# Nanobody mutations against a DUF3343 domain-containing protein

The target is a DUF3343 domain-containing protein from Eubacteriales.

Target sequence: MERTEFYVISFENTHSAMEAQKILRPRYSITVIPTLREVSQSCGISVMLPPMDQQEAITAANSLGMEKGMFQLYFAKGDKNHRQVEAIQI

Starting nanobody, numbered sequentially along the chain: QVQLVESGGGLVQAGGSLRLSCAASGIDFILADMAWYRQDPGKQRALVARINLDGETFYDDSVKGRFTISRDNAKNTVHLQMNSLKPEDTAVYYCNALDLEDLEYYWGQGTQVTVSS

Predicted structure:
Amino acid sequence: MERTEFYVISFENTHSAMEAQKILRPRYSITVIPTLREVSQSCGISVMLPPMDQQEAITAANSLGMEKGMFQLYFAKGDKNHRQVEAIQI
Amino acid sequence: QVQLVESGGGLVQAGGSLRLSCAASGIDFILADMAWYRQDPGKQRALVARINLDGETFYDDSVKGRFTISRDNAKNTVHLQMNSLKPEDTAVYYCNALDLEDLEYYWGQGTQVTVSS
Repeated sequence: MERTEFYVISFENTHSAMEAQKILRPRYSITVIPTLREVSQSCGISVMLPPMDQQEAITAANSLGMEKGMFQLYFAKGDKNHRQVEAIQI
Repeated sequence: QVQLVESGGGLVQAGGSLRLSCAASGIDFILADMAWYRQDPGKQRALVARINLDGETFYDDSVKGRFTISRDNAKNTVHLQMNSLKPEDTAVYYCNALDLEDLEYYWGQGTQVTVSS
């Protein structure tokens, strides 16, 4: 069992979250999850990216072509009881 | 407590087939995304194929049309049918589960696949 680390994209609204799925799903093995409680975005769903390094995650987030206020990339680490979440500046 | 046990690896000639199996326990299998990864010496694990809880699949481009991932929720198993094998497919293959209840990844111990020319 390895350390639990992942990138997740959260969204300002549901429309952006649905559009992001449409853009990302052909290229990435994404997972739709409830927005982590450590994240302050208003939309209740987020897109979890498959395992990748930070540059790959930044590339994926930038491929959305959305205004920066509509989404935010986060890095999550730790387990369900001690998760730390860091916003990644794109 | 979560266990993923791979089987079905081995030595096979190029052009041949193998079927990998992974038995999962200690996880709510219907709430898990399942995947196969491979690891080459000196490299990080790379996704080969993934099947989500709804049965949607994703494949790395190098294996599309040759490999098929499937899941049997009644038996808590995931399979990778590997056809038209090439020497480049030689690697250790790992079963992977993403438990959507805790957002934790779980890994098997890996099974060696060796494709000889």

All structures and outcomes here are computer predictions, not laboratory measurements.

## Mutant 1: L53->E + L98->I

Binder L53 in CDR2 has no steady target contact, while L98 in CDR3 rests against target T31 and M48. What do an added charge and a leucine isomer do?

Result: The mutant ranks worse than the starting design, which remains the current lead. No reliable pose emerges. Isoleucine branches nearer the backbone and may fit this patch less well, but E53 could also be responsible.

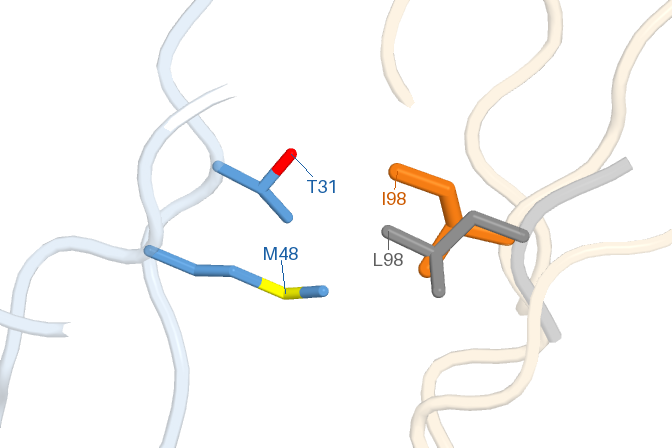
L98->I beside target T31 and M48, with the old side chain gray, the new one orange and target residues blue. In every panel, a dashed line is a polar contact in that particular model; the discussion ignores those that don't recur across predictions.

## Mutant 2: M34->A + F58->Y

Binder M34 in CDR1 makes no consistent target contact, and F58 in CDR2 lies against target R27, Y28 and S29. What follows from shortening one and adding a hydroxyl to the other?

Result: This pair underperforms in silico and is dropped. Its placement is uncertain, so contacts offer no explanation. Position 34 usually faces a nanobody's core, where alanine might leave a cavity.

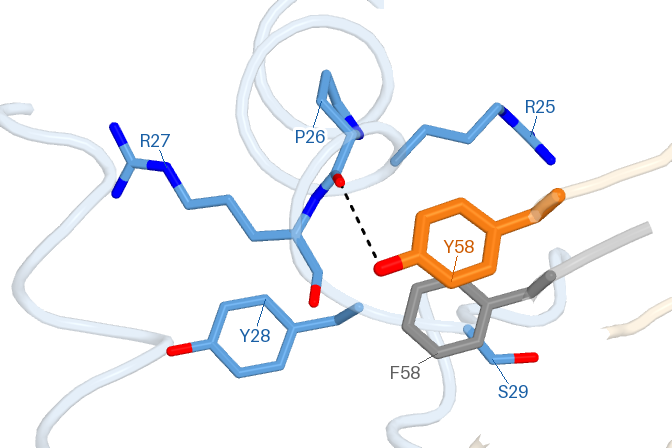
F58->Y beside the target stretch from R25 to S29.

## Mutant 3: L31->N + E104->I

Binder L31 in CDR1 has no regular target partner. E104 in CDR3 hydrogen-bonds to target T4 and touches both T4 and D79. How does making the first polar and the second hydrophobic play out?

Result: The mutant ranks better and becomes the current lead. N31 stays free, and I104 rests on target T4. Binder E101 gains a salt bridge to target K80, L103 reaches target M48, and Y105 forms a backbone hydrogen bond with target R3. Binder F58, D102 and Y106 lose their packing against target S29, K80 and M1, respectively. Removing an acid near target D79 may ease repulsion and let CDR3 settle, though neither mutation is tested alone.

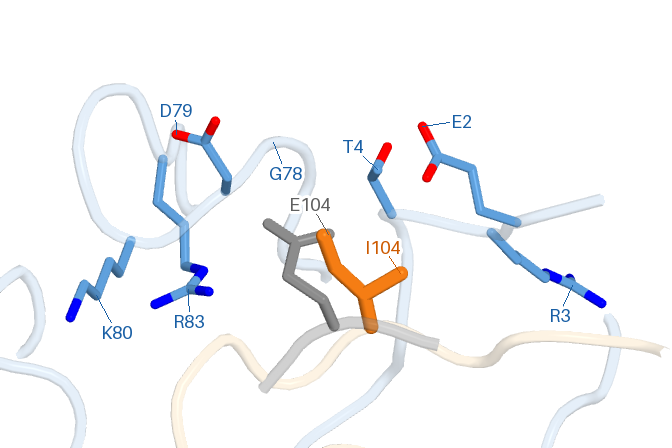
E104->I with target residues including T4, D79 and K80.

## Mutant 4: F58->Y + I104->E

In the current lead, binder F58 only grazes target R25 and P26, and I104 contacts target T4. What happens when tyrosine arrives and glutamate returns?

Result: A weaker binder is expected, so the lead stands. Y58 touches target S29, and E104 again hydrogen-bonds to target T4 and meets D79. Binder R50 loses hydrogen bonds to target T31 and the S29 backbone, and the salt bridge from E101 to target K80 disappears. This fits a cost for acid at 104, although Y58 may contribute.

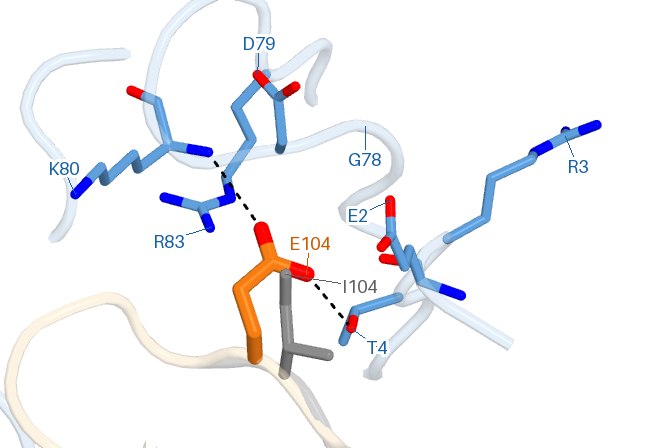
I104->E near target T4, D79 and K80.

## Mutant 5: R50->G + L103->I

Binder R50 in CDR2 hydrogen-bonds to target S29 and T31 and to the backbone of S29 and I30. L103 in CDR3 nestles against target F6, I33 and M48. How do glycine and isoleucine compare?

Result: The mutant ranks far worse and is discarded, with no dependable pose. Glycine cannot make arginine's side-chain bonds, and isoleucine reshapes a hydrophobic contact, so either could be the cause.

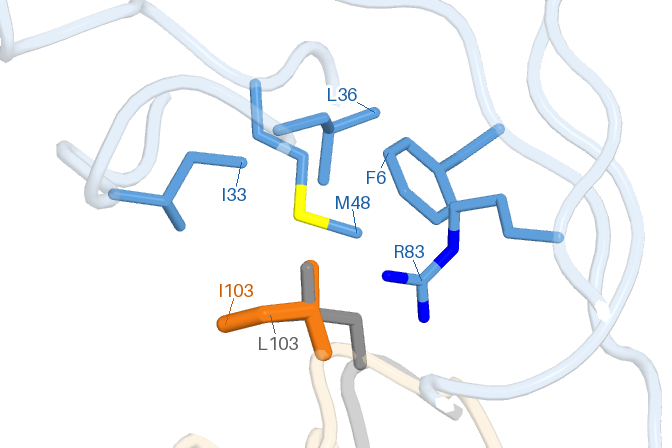
L103->I among target F6, I33, L36, M48 and R83.

## Mutant 6: D102->N + Y105->F

In CDR3, binder D102 has a backbone hydrogen bond with target R83. Y105 pairs its backbone with target R3 and lies against M48 and P51. What does removing a charge and a hydroxyl do?

Result: This mutant outperforms the current lead in silico and replaces it. Both backbone bonds persist, and F105 adds target P50 to its contacts. A plain aromatic ring may suit this methionine and proline surface, while N102 makes an acidic loop less charged. Their contributions cannot be separated.

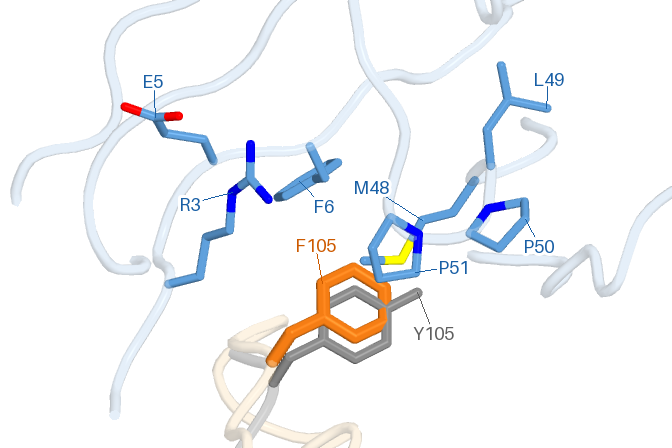
Y105->F with target residues including R3, M48, P50 and P51.

## Mutant 7: R50->W + Y106->F

Binder R50 hydrogen-bonds along target S29, I30 and T31, while Y106 in CDR3 now leans on target E2. How do tryptophan and phenylalanine fare here?

Result: A far weaker binder is expected, and neither mutation is kept. The complex cannot be modelled with confidence. Rigid, bulky tryptophan probably cannot reproduce arginine's polar contacts, and the effect of F106 alone is unknown.

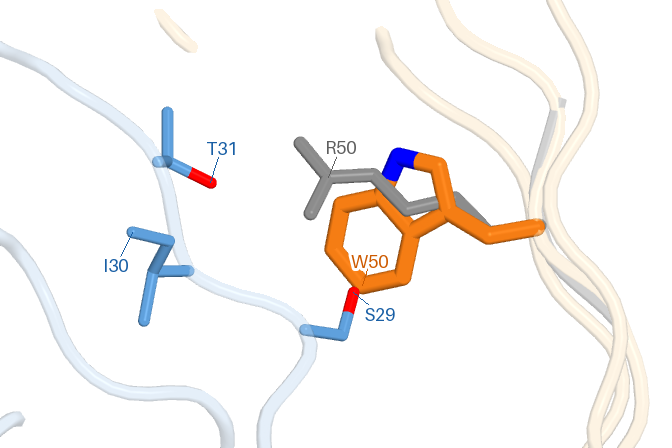
R50->W overlaid on the current lead's pose, beside target S29, I30 and T31.

## Mutant 8: N52->T + N102->D

Binder N52 in CDR2 lacks a steady target contact, and N102 has a backbone hydrogen bond with target R83. What comes of introducing threonine and restoring aspartate?

Result: The mutant ranks worse, leaving the lead unchanged. T52 finds no partner, D102 keeps the backbone bond, and binder Y37 gains a contact with target P51. These contacts do not explain the decline, though the restored negative charge may play a part.

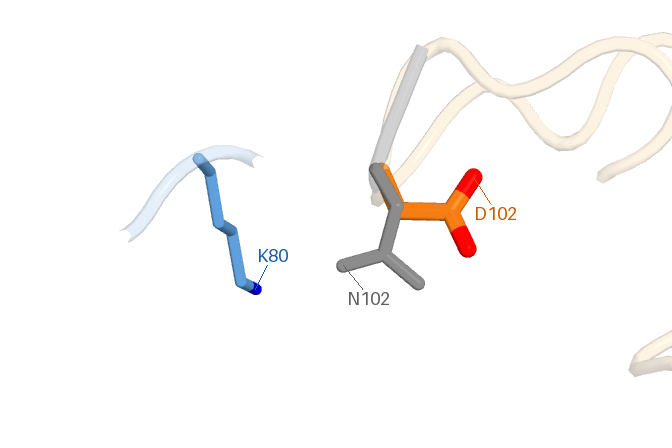
N102->D near target K80.

## Mutant 9: R50->H + L103->D

Binder R50 bonds to target S29, I30 and T31, and L103 sits against target F6, I33 and M48. What is the effect of histidine and aspartate in their places?

Result: The pair underperforms by a wide margin in silico and is set aside. No trustworthy pose is found. Histidine may be too short to reach arginine's partners, and burying aspartate against hydrophobic side chains is likely costly.

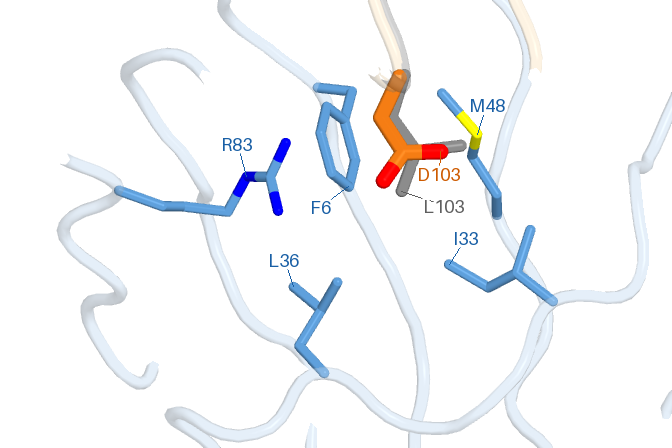
L103->D laid onto the current lead's pose, near target F6, I33 and M48.

## Mutant 10: R50->I + Y106->K

Binder R50 supplies hydrogen bonds to target S29 through T31, and Y106 touches target E2. What if position 50 turns hydrophobic and 106 turns positive?

Result: It ranks far worse than the current lead, which stays, and its pose is unresolved. Lysine could in principle pair with target E2, but isoleucine has no side-chain hydrogen-bond donor, a plausible reason for the drop.

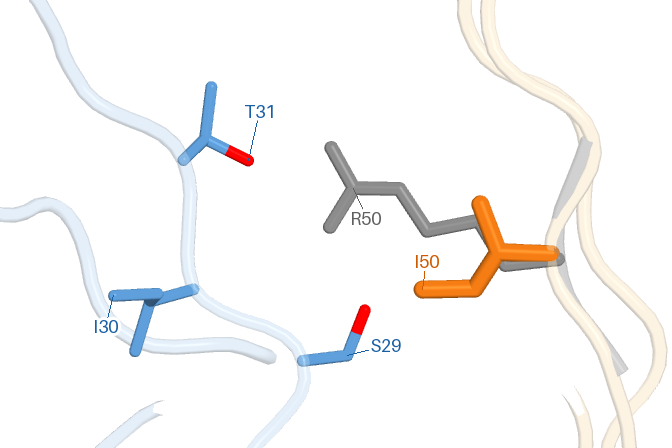
R50->I superimposed on the current lead's pose, with target S29, I30 and T31.

## Mutant 11: R50->K + N102->K

Binder R50 engages target S29, I30 and T31, while N102 has its backbone bond with target R83. How does lysine do at both sites?

Result: The ranking is about the same, and the lead is retained. K50 hydrogen-bonds to target S29, T31 and the I30 backbone, and K102 keeps the bond to target R83. A long, positive donor seems able to stand in for arginine, while the backbone contact at 102 survives different side chains.

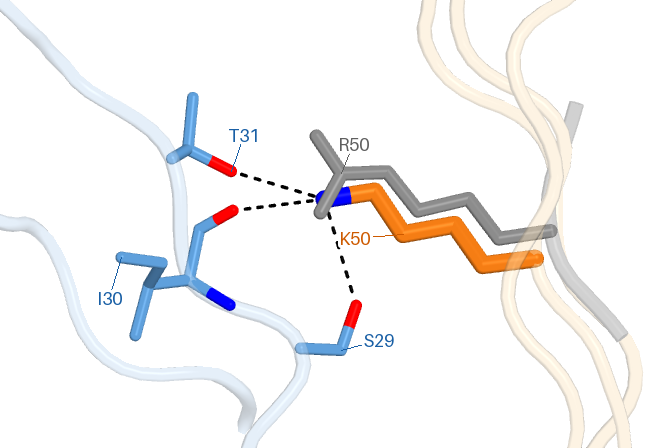
R50->K beside target S29, I30 and T31.

## Mutant 12: D33->N + F58->L

In the current lead, binder D33 in CDR1 just brushes target T31, and F58 hardly reaches target R25. What do a neutral amide and a smaller hydrophobic side chain change?

Result: The mutant is expected to be a stronger binder and takes over as the current lead. N33 still only brushes target T31, whereas L58 settles against target S29. Leucine may fit this loop more closely, although losing the charge at 33 could matter too.

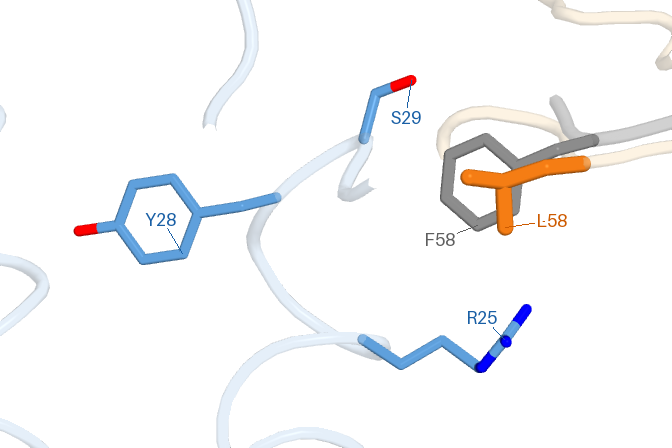
F58->L with target R25, Y28 and S29.

## Mutant 13: N102->D + L103->I

Binder N102 makes a backbone bond with target R83, and its neighbor L103 contacts target F6, I33 and M48. How does the loop respond to two replacements of similar size?

Result: This mutant ranks far worse, yields no convincing pose and is not kept. Aspartate at 102 is compatible with a defined pose in earlier designs, so suspicion falls mainly on I103. The patch may need leucine's shape as well as its hydrophobicity.

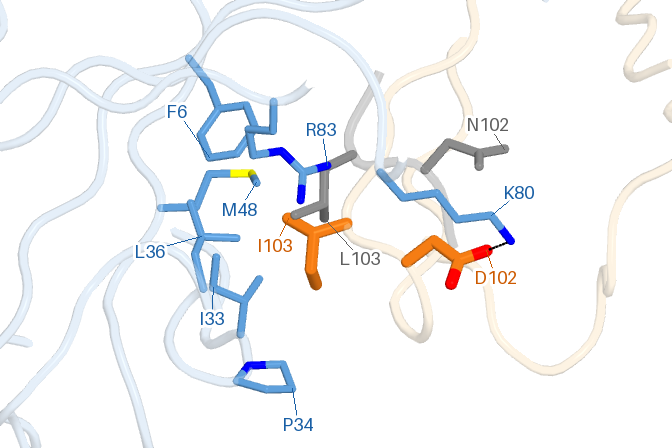
N102->D + L103->I with target residues including F6, I33, M48 and R83.

## Mutant 14: E56->M + L103->E

Binder E56 in CDR2 forms a salt bridge with target R25 in the starting design but has no steady partner now. L103 still rests on target F6, I33 and M48. What happens if glutamate moves from 56 to 103?

Result: In silico, the mutant underperforms heavily, and the lead holds. It cannot be placed reliably. A charge on the hydrophobic patch is the likelier cause, though M56 is not tested separately.

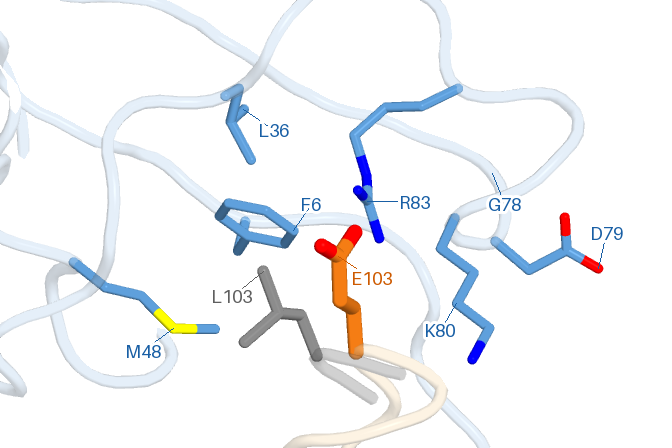
L103->E overlaid on the current lead's pose, near target F6, L36, M48 and R83.

## Mutant 15: N52->T + L53->N

Neither binder N52 nor L53 touches the target consistently. What do threonine and asparagine bring to these CDR2 positions?

Result: The mutant ranks better, and both mutations are carried forward. Neither new residue makes a steady contact. Binder R50 gains packing against target S29 but loses hydrogen bonds to target T31 and the S29 and I30 backbone. The contacts do not explain the gain, which might reflect loop shape or the removal of an exposed leucine.

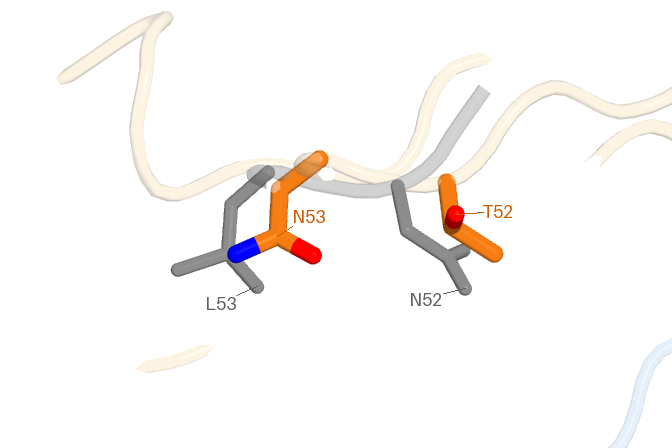
N52->T + L53->N, with no target residue close enough to be drawn.

## Mutant 16: L98->E + F105->Q

Binder L98 lies against target T31 and M48. F105 covers target M48, P50 and P51 and pairs its backbone with R3. How do polar side chains fare here?

Result: The mutant is expected to be a far weaker binder and is dropped. No clear pose forms. Both mutations remove hydrophobic cover from target M48, which probably accounts for the loss.

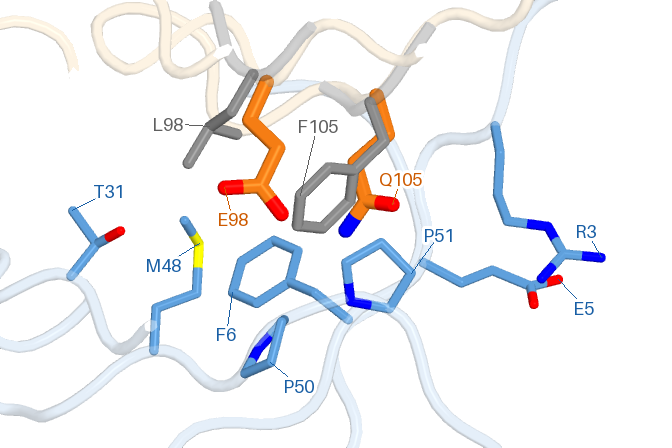
L98->E + F105->Q with target residues including T31, M48, P50 and P51.

## The final design

Mutant 15 is the best overall. It carries L31->N + D33->N + N52->T + L53->N + F58->L + D102->N + E104->I + Y105->F, ranks far better than the start and has a confidently predicted interface.

Final sequence: QVQLVESGGGLVQAGGSLRLSCAASGIDFINANMAWYRQDPGKQRALVARITNDGETLYDDSVKGRFTISRDNAKNTVHLQMNSLKPEDTAVYYCNALDLENLIFYWGQGTQVTVSS

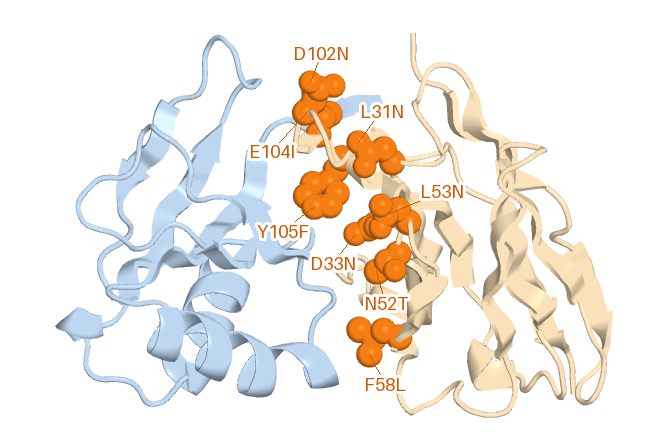
The final complex, with the target pale blue, the binder pale orange and side chains that differ from the start as orange spheres.

## What this target wants from a binder

The predictions favor a hydrophobic CDR3 cluster around target M48: leucine at binder 98, leucine at 103 reaching target F6 and I33, and phenylalanine at 105 covering target P50 and P51. Nearby, they favor designs with uncharged N102 and I104, while binder E101 pairs with target K80. Backbone hydrogen bonds link binder N102, F105 and W107 to target R83, R3 and M1, respectively, and framework Q44 hydrogen-bonds to target D53.

In CDR2, the favored designs have arginine or lysine at 50 to hydrogen-bond with target S29, and leucine at 58 against target Y28 and S29.

Because the mutations come in pairs, each single-position preference is an inference. With that caution, the predictions argue against acids at binder 102 and 104, tyrosine at 58, and glycine, isoleucine, histidine or tryptophan at 50. They also disfavor charged or strongly polar side chains in the hydrophobic cluster, and even isoleucine in place of its leucines.